# Shaping a nanobody against a ribonuclease P protein

A surface that mixes long, charged side chains with aromatic rings poses an awkward chemical problem. Charged groups give up their water reluctantly, rings favor close nonpolar company, and a binder must accommodate both within a small area. The surface here belongs to the ribonuclease P protein component of a Planctomycetota bacterium, and the binder is a 121-residue nanobody. All structures and binding effects described here are computed predictions, not experimental findings.

Target sequence: MQPSPTDLRFPLARHRLNGAGFQRAYRHGRRARGSSFTVVVHPNGLKVRRMGLSVGKRCWKSAVRRNRVRRVFREAFRLVQAQLPQGIDVVLIASTPRLEPDLHLIQSDLNKLGWKAWRRYHEAHPELGSSETDG

Starting nanobody: QVQLQESGGGVVGPGGSLRLACAFSGRTSSIFVMAWFRQTPGEERDFVAAISIKGGYTSYGDFVEGRFTITRDNAKNTVNLQMNFLKPEDTADYYCAAQDKNSSYAGYSYWGQGTQVTVSS

In silico complex, binder last:
């Protein structure tokens, strides 16, 4: 049995952050730190949100555990992304080995932290989020 | 400690317009995102729109397709949802919700009681 039509029902490719986008968000984005993970955001000039993940071997040496964490983060993003500001790249950084992947909690935190990081981005770049200009 | 009250729901024909309002009161200084959700009986809530109180940054659910506009009036502590080109599929209870930046609970901490929107021919 081939896992095939499921991939087409979840158009993750257009929501996947490429390497250049990941580095840009990581270096120049703004972040909000939660108890279990950090969210970094950067505008992307598109009409879609894209997601990148950082699930490090230092926190989880088991590939099975890392893949479980990645799977839950991807599902949380799929469920929440429409509620986040449009046109952002989002990097999720899983930074504690004690994180248990609980989909409901990660959904709630992702929403709150995404908006908080975006507010911080526009506070640092006021020309992007305001019609108020120097006269 | 924050109260939300929706208004503006009603019955319209297809293609019609409605403007919903959400007044928020109480200890509002920590509210940083306001949102609208909708729900039909037996279904989960659908996200409609959100706006940040500072900066006015917005987000919309995919089904909105440019038909709705969320705005805020910080002086009056209100958030409005202008709904145009309404379809029968938009029939639902519409709920206002608020995120509190100081709450330990992630997500939307406060919810209104809802206002019904009915689109029928």
């Amino acid at each position: 049995m081939q896992p095939s039509p499921t991939d087409l029902r979840f158009p993750l490719a257009r929501h996947r952050l490429n390497g250049a986008g990941f580095q840009r968000a990581y270096r120049h984005g703004r972040r909000a730190r939660g108890s279990s993970f950090t969210v970094v955001v950067h505008p992307n000039g598109l009409k879609v949100r894209r997601m990148g993940l950082s699930v490090g071997k230092r926190c989880w040496k088991s590939a099975v555990r890392r893949n479980r964490v990645r799977r839950v983060f991807r599902e949380a993003f799929r469920l929440v992304q429409a509620q986040l500001p449009q046109g952002i790249d989002v990097v999720l950084i899983a930074s504690t080995p004690r994180l248990e992947p609980d989909l409901h909690l990660i959904q709630s935190d992702l929403n709150k932290l995404g908006w908080k990081a975006w507010r911080r981005y526009h506070e640092a770049h006021p020309e992007l989020g305001s019609s108020e200009t120097d006269g | 400690q924050v109260q939300l009250q929706e208004s503006g729901g009603g019955v319209v024909g297809p293609g019609g317009s409605l403007r919903l309002a959400c007044a928020f009161s109480g200890r509002t200084s920590s509210i940083f995102v306001m949102a609208w959700f909708r729900q039909t009986p037996g279904e989960e809530r659908d996200f409609v729109a959100a706006i940040s109180i500072k900066g006015g940054y917005t987000s919309y659910g995919d089904f909105v397709e440019g038909r709705f506009t969320i705005t805020r009036d910080n002086a009056k502590n209100t958030v409005n949802l202008q709904m145009n080109f309404l379809k029968p599929e938009d029939t639902a209870d519409y709920y206002c919700a608020a995120q509190d930046k100081n709450s330990s609970y992630a997500g939307y901490s406060y919810w209104g009681q809802g206002t019904q929107v009915t689109v029928s021919s």

Numbering runs sequentially along each chain, without an antibody numbering scheme. CDR1, CDR2 and CDR3 are the nanobody's binding loops. Every swap is made in the nanobody, and each trial is compared with the reference, the best design so far. The first reference is the starting design, which the model cannot place reliably on the target.

## S59Q, D100Y and S103V

Q: Does the variant with S59Q, D100Y and S103V outperform the reference at binding?

A: No, it is predicted to underperform. The swaps lengthen a polar side chain in CDR2 and replace an acid and a hydroxyl in CDR3 with more hydrophobic groups. Neither design has a reliable pose, so contacts cannot explain the decline, and the swaps are dropped.

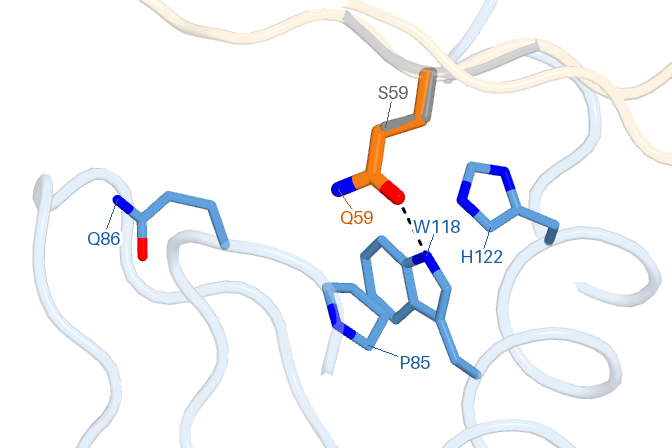
S59Q near target P85, Q86, W118 and H122, with the old binder laid onto the new pose; in close-ups the old side chain is gray, the new one orange and the target's residues blue. Here and below, any dashes link polar atoms that lie close in one sampled model; the discussion ignores those that don't recur across predictions.

## V33M

Q: Is binding to the target diminished in the V33M variant?

A: Yes, the model has it diminished. A compact, branched side chain in CDR1 becomes longer and more flexible. The placement stays uncertain, leaving no contact to account for the result. Valine stays.

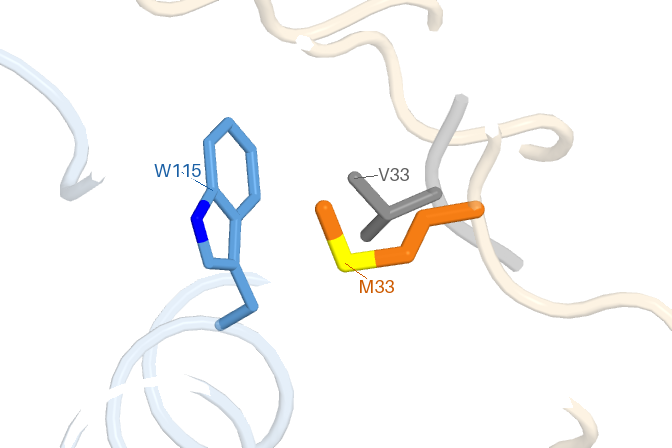
V33M with target W115.

## K54S, Q99M and Y105R

Q: Which direction does binding move with K54S, Q99M and Y105R?

A: Upward, by prediction, and a credible pose appears. In CDR3, M99 lies against target N111, K112 and W115, while the backbone of R105 hydrogen-bonds to target K112. In CDR2, S54 just grazes target R119.

Methionine suits a tryptophan ring and the hydrocarbon stem of a lysine, and removing K54 may ease repulsion near the target's arginine. No swap can be credited alone, and all three enter the new reference.

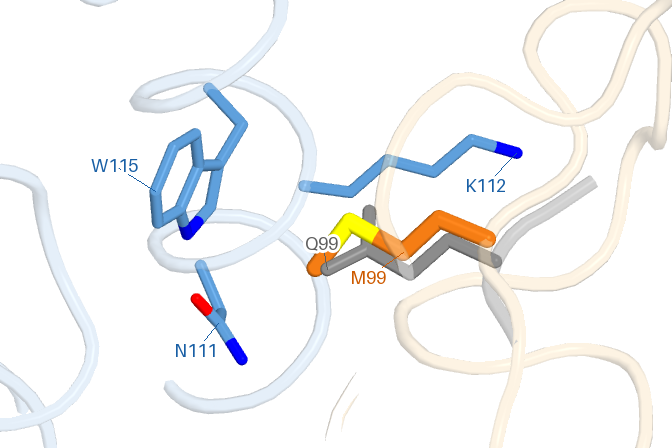
Q99M with target N111, K112 and W115.

## S54E, M99H and A106Y

Q: After S54E, M99H and A106Y, how well does this binder bind?

A: Probably far less well than before, and the model loses the pose. In the reference, S54 skims target R119, M99 rests on target N111, K112 and W115, and A106 in CDR3 sits against target S108. Histidine may be too polar to replace methionine, or tyrosine too large for alanine's space, but the trial cannot separate these causes. None of the swaps is kept.

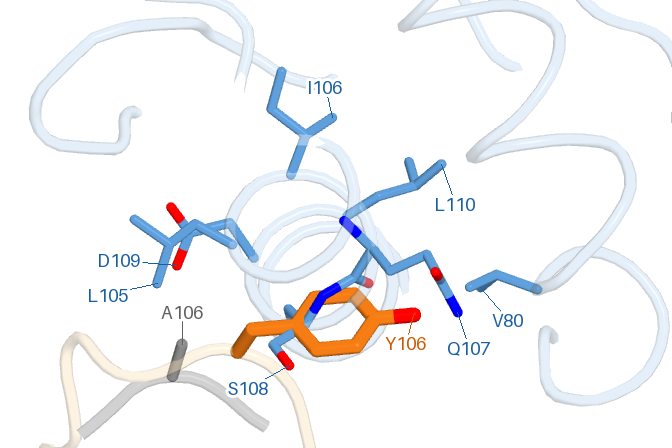
A106Y near target L105, S108 and D109, with the variant laid onto the earlier design's pose.

## A106G

Q: Does the A106G variant outperform the reference at binding?

A: Yes, by a large predicted margin. Alanine's contact with target S108 gives way to a hydrogen bond from the glycine backbone to target D109. Over in CDR2, Y57 gains hydrogen bonds to the backbone of target L128 and G129. Losing a methyl group may let CDR3 settle differently in this sequence, with effects across the interface. G106 joins the reference.

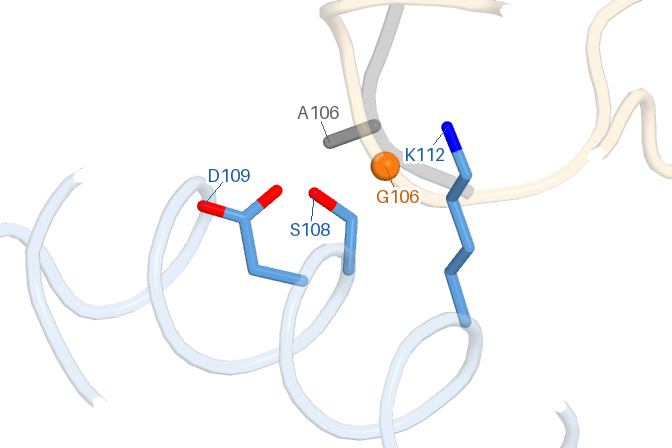
A106G with target S108, D109 and K112.

## S52G, S103G and G106P

Q: Is binding diminished in the variant with S52G, S103G and G106P?

A: Yes, it is expected to be greatly diminished, and no dependable pose remains. Beforehand, S52 in CDR2 rests on target W115, and the backbones of S103 and G106 hydrogen-bond to target K112 and D109, respectively. Proline restricts the backbone and has no amide hydrogen to donate, while the new glycines could loosen both loops. Any of these might contribute, and the reference stands.

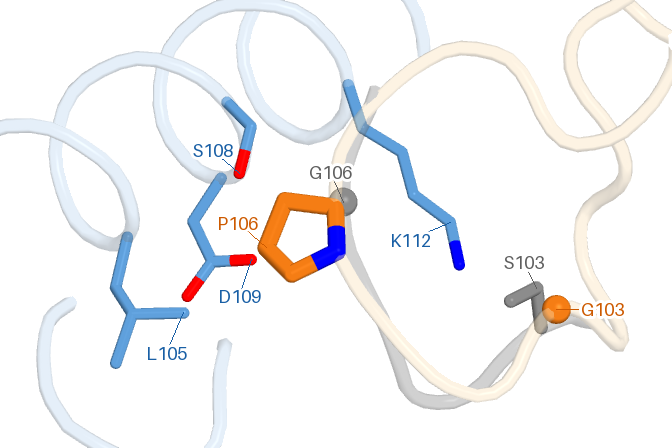
G106P and S103G near target L105, S108, D109 and K112, with the variant laid onto the earlier design's pose.

## D100Y

Q: Which direction does binding move with D100Y?

A: Sharply downward in the model. D100 in CDR3 hydrogen-bonds to target K112 through its backbone, whereas Y100 holds no lasting contact. Its neighbors suffer too: M99 comes off target W115, and K101 loses its backbone hydrogen bond to target K116. A new contact between framework F47 and target A82 does not compensate. Aspartate may help shape the loop so that these neighbors meet the target, and it is retained.

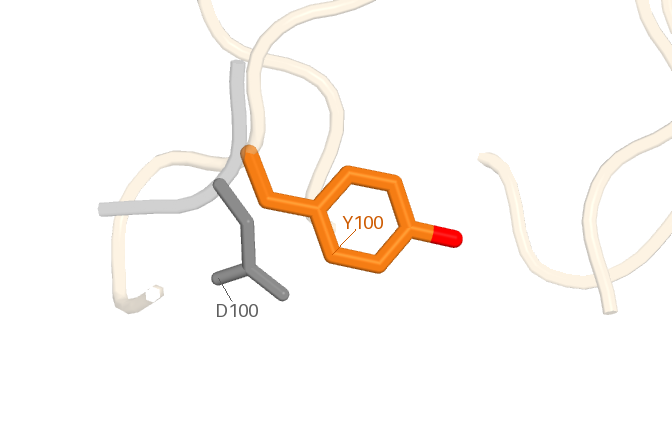
Close-up of D100Y, with no target residue near enough to draw.

## G55A

Q: After G55A, how well does this binder bind?

A: Probably much less well than before. G55 in CDR2 only brushes target H122, yet adding a methyl group leaves the model without a trustworthy pose. Glycine can adopt backbone angles that strain other residues, so this position may need that freedom, or may simply lack room. Glycine stays.

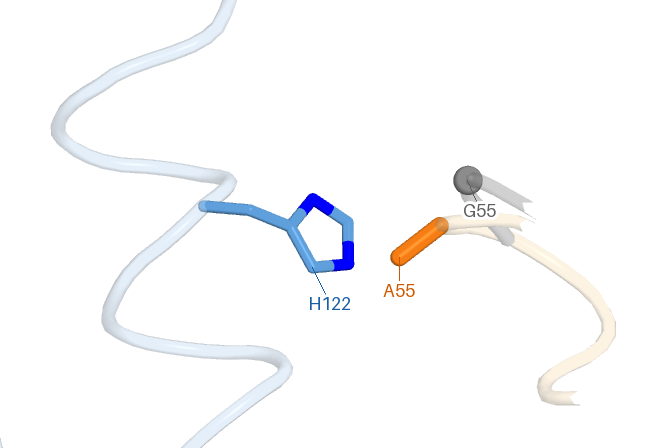
G55A near target H122, with the variant laid onto the earlier design's pose.

## S52K

Q: Does the S52K variant outperform the reference at binding?

A: No, it is computed to underperform badly, with no settled placement. The small S52 fits against target W115. Lysine plausibly crowds that spot and brings positive charge toward an already basic helix. The swap is discarded.

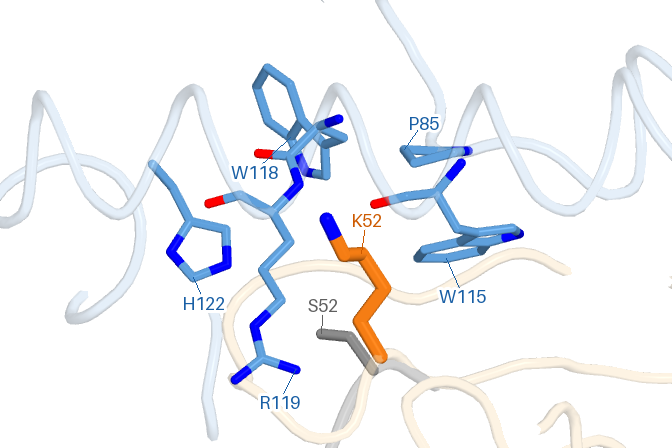
S52K near target W115, W118, R119 and H122, with the variant laid onto the earlier design's pose.

## F32H

Q: Is binding to the target diminished in the F32H variant?

A: Yes, severely, according to the prediction. F32 in CDR1 lies against target W115 and K116, while the histidine variant cannot be placed reliably. Histidine keeps a ring, but a smaller and more polar one, which probably covers the tryptophan and the lysine stem less well. Phenylalanine remains.

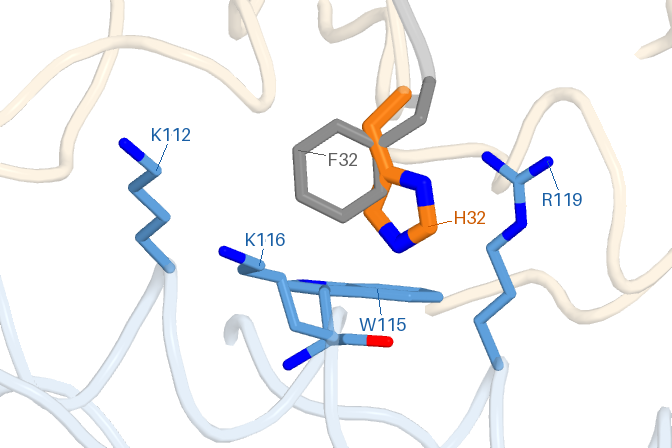
F32H near target K112, W115, K116 and R119, with the variant laid onto the earlier design's pose.

## N102D

Q: Which direction does binding move with N102D?

A: Upward, in the model's estimate. N102 in CDR3 has only a glancing contact with target K112, and D102 has no persistent contact at all, so direct interactions do not explain the gain. The added negative charge may suit the basic surface from a distance, or may steady the loop. D102 is carried into the reference.

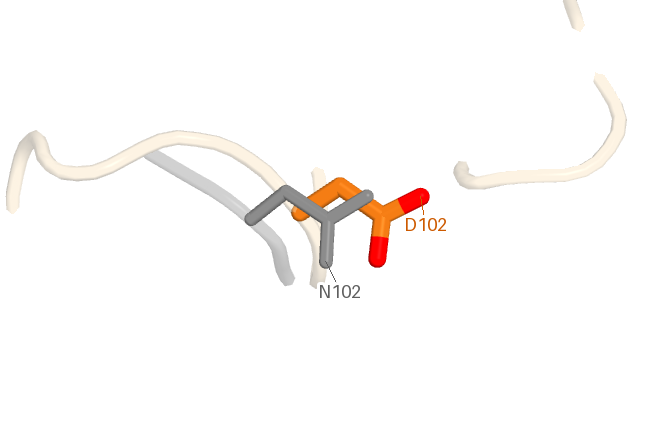
Close-up of N102D, with no target residue near enough to draw.

## K101D

Q: After K101D, how well does this binder bind?

A: Probably about as well as before. K101 in CDR3 offers a backbone hydrogen bond to target K116 and leans on target R119. D101 instead forms salt bridges with both, while F32 gains contact with target R119 and S59 with target Q83. Exposed salt bridges must compete with water, which may be why the attractive charge pairing brings no net gain. The reference keeps K101.

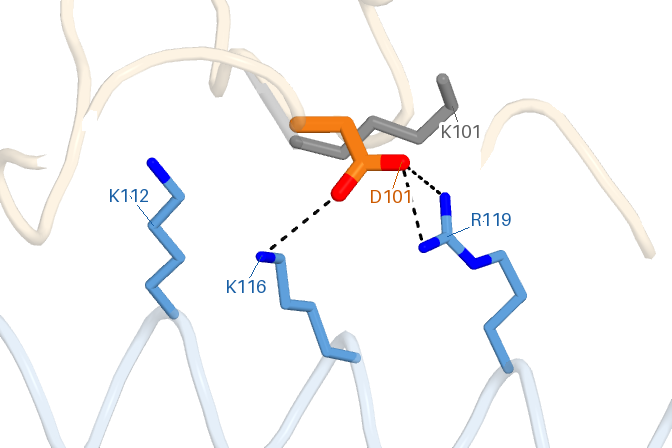
K101D with target K112, K116 and R119.

## G56Y, S103D and Y108T

Q: Does the variant with G56Y, S103D and Y108T outperform the reference?

A: No, it falls far behind in predicted binding, and its position becomes uncertain. In the reference, G56 in CDR2 has no stable contact, the S103 backbone bonds to target K112, and Y108 in CDR3 lightly touches target Q83 and N111. Trading a glycine for a large ring, adding a charge or removing a tyrosine could each reshape a loop. The cause is unresolved, and all three swaps are dropped.

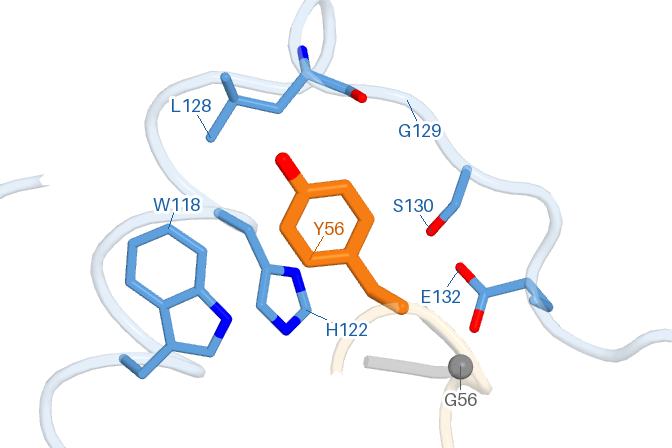
G56Y near target W118, H122, L128 and G129, with the variant laid onto the earlier design's pose.

## G55T

Q: Is binding to the target diminished in the G55T variant?

A: Yes, the computed loss is large, and the pose is lost too. G55 now skims target H122, S130 and S131. Threonine's hydroxyl could in principle pair with these polar residues, but it fares poorly, as alanine does. Together the two trials suggest a need for glycine's small size or backbone freedom, so G55 stays.

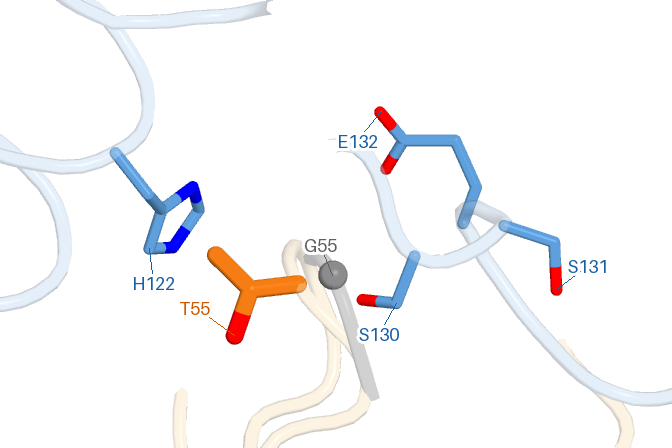
G55T near target H122, S130, S131 and E132, with the variant laid onto the earlier design's pose.

## D100N

Q: Which direction does binding move with D100N?

A: Downward, by prediction. Asparagine preserves the backbone hydrogen bond to target K112, and G106 regains its bond to target D109, but S54 loses a backbone hydrogen bond to target H122. Because asparagine is nearly aspartate's shape, the decline suggests that the negative charge matters. Tyrosine removes both charge and shape, which fits its steeper loss. D100 is kept.

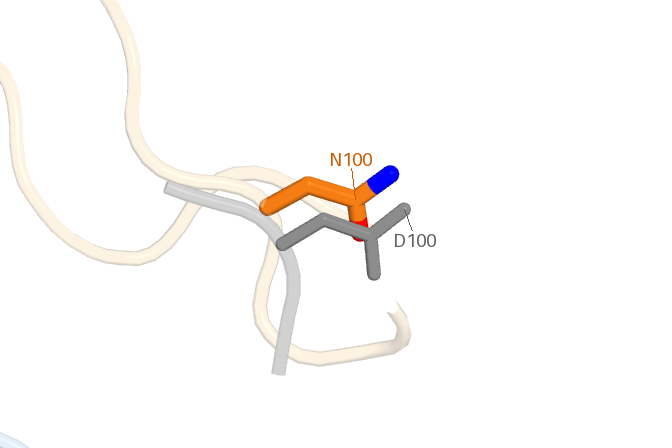
Close-up of D100N, with no target residue near enough to draw.

## S104W

Q: After S104W, how well does this binder bind?

A: Probably about as well as before. S104 in CDR3 only just reaches target K112, and tryptophan finds no regular partner. The position likely faces solvent, where a large ring neither helps nor obstructs. Serine stays in the reference.

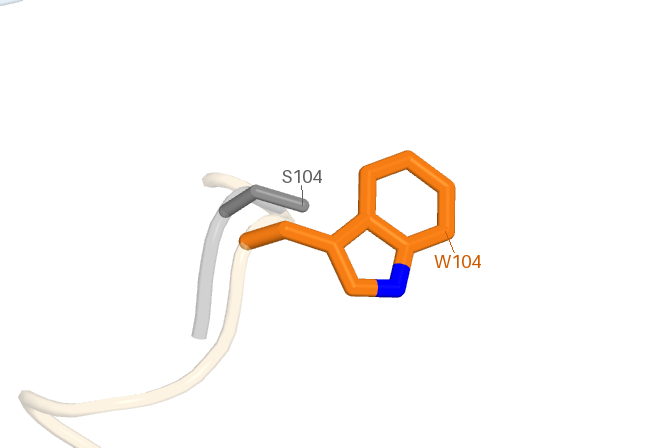
Close-up of S104W, with no target residue near enough to draw.

## G106A

Q: Does the G106A variant outperform the reference at binding?

A: No, they are predicted to perform alike. G106 here only brushes target S108, D109 and K112, while alanine sits more snugly against S108 and D109. F32 picks up target R119 and S59 picks up target Q83, but S54 loses its hydrogen bond to target H122.

This reverses a swap that earlier gave a large predicted gain. N102D is the only sequence change since then, so glycine's advantage appears to depend on the rest of the loop. The reference keeps G106.

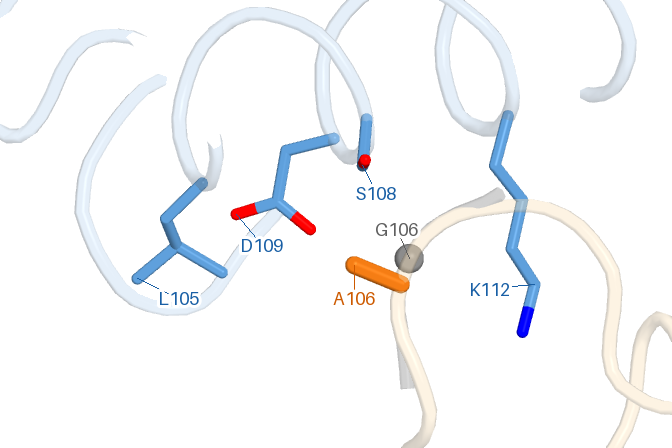
G106A with target L105, S108, D109 and K112.

## The resulting design

The best design overall carries K54S, Q99M, N102D, Y105R and A106G. It is predicted to bind far better than the start, with a confidently modelled interface.

Final nanobody: QVQLQESGGGVVGPGGSLRLACAFSGRTSSIFVMAWFRQTPGEERDFVAAISISGGYTSYGDFVEGRFTITRDNAKNTVNLQMNFLKPEDTADYYCAAMDKDSSRGGYSYWGQGTQVTVSS

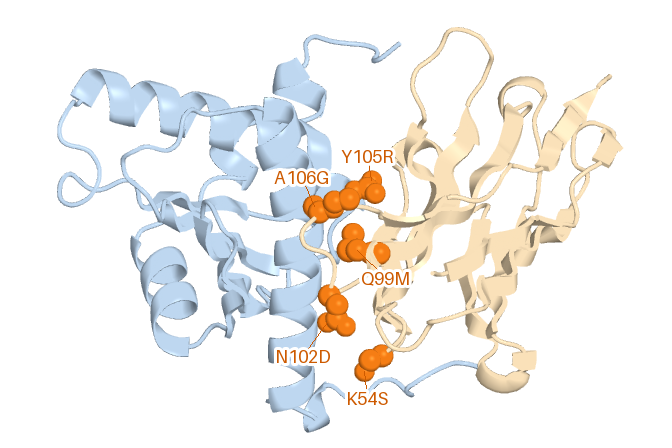
The whole final complex, with the target pale blue, the binder pale orange and the side chains that differ from the start as orange spheres.

## What this target wants from a binder

The predictions favor close, mostly nonpolar cover for target W115, supplied by binder F32, V33, S52 and M99. Phenylalanine is preferred to histidine at 32, and small serine to lysine at 52. Methionine fits at 99, though it is never tested alone. Around this center, binder Y57 lies against target W118 and H122, framework F37 and F47 meet target Q83, and framework T71 reaches target D134.

The polar contacts rely largely on the binder's backbone. D100, S103 and R105 hydrogen-bond to target K112, K101 to target K116, G107 to the backbone of target S108, and S54 to target H122. Binder S59 adds a bond to the backbone of target Q83.

The predictions also favor aspartate over asparagine at binder positions 100 and 102, although an acid at 101 adds no clear benefit. They favor glycine at 55 and a small residue at 106, while 104 tolerates bulk without reward. The changes they most discourage are a side chain at 55, a long cation at 52, a polar ring at 32 and a bulky aromatic at 100.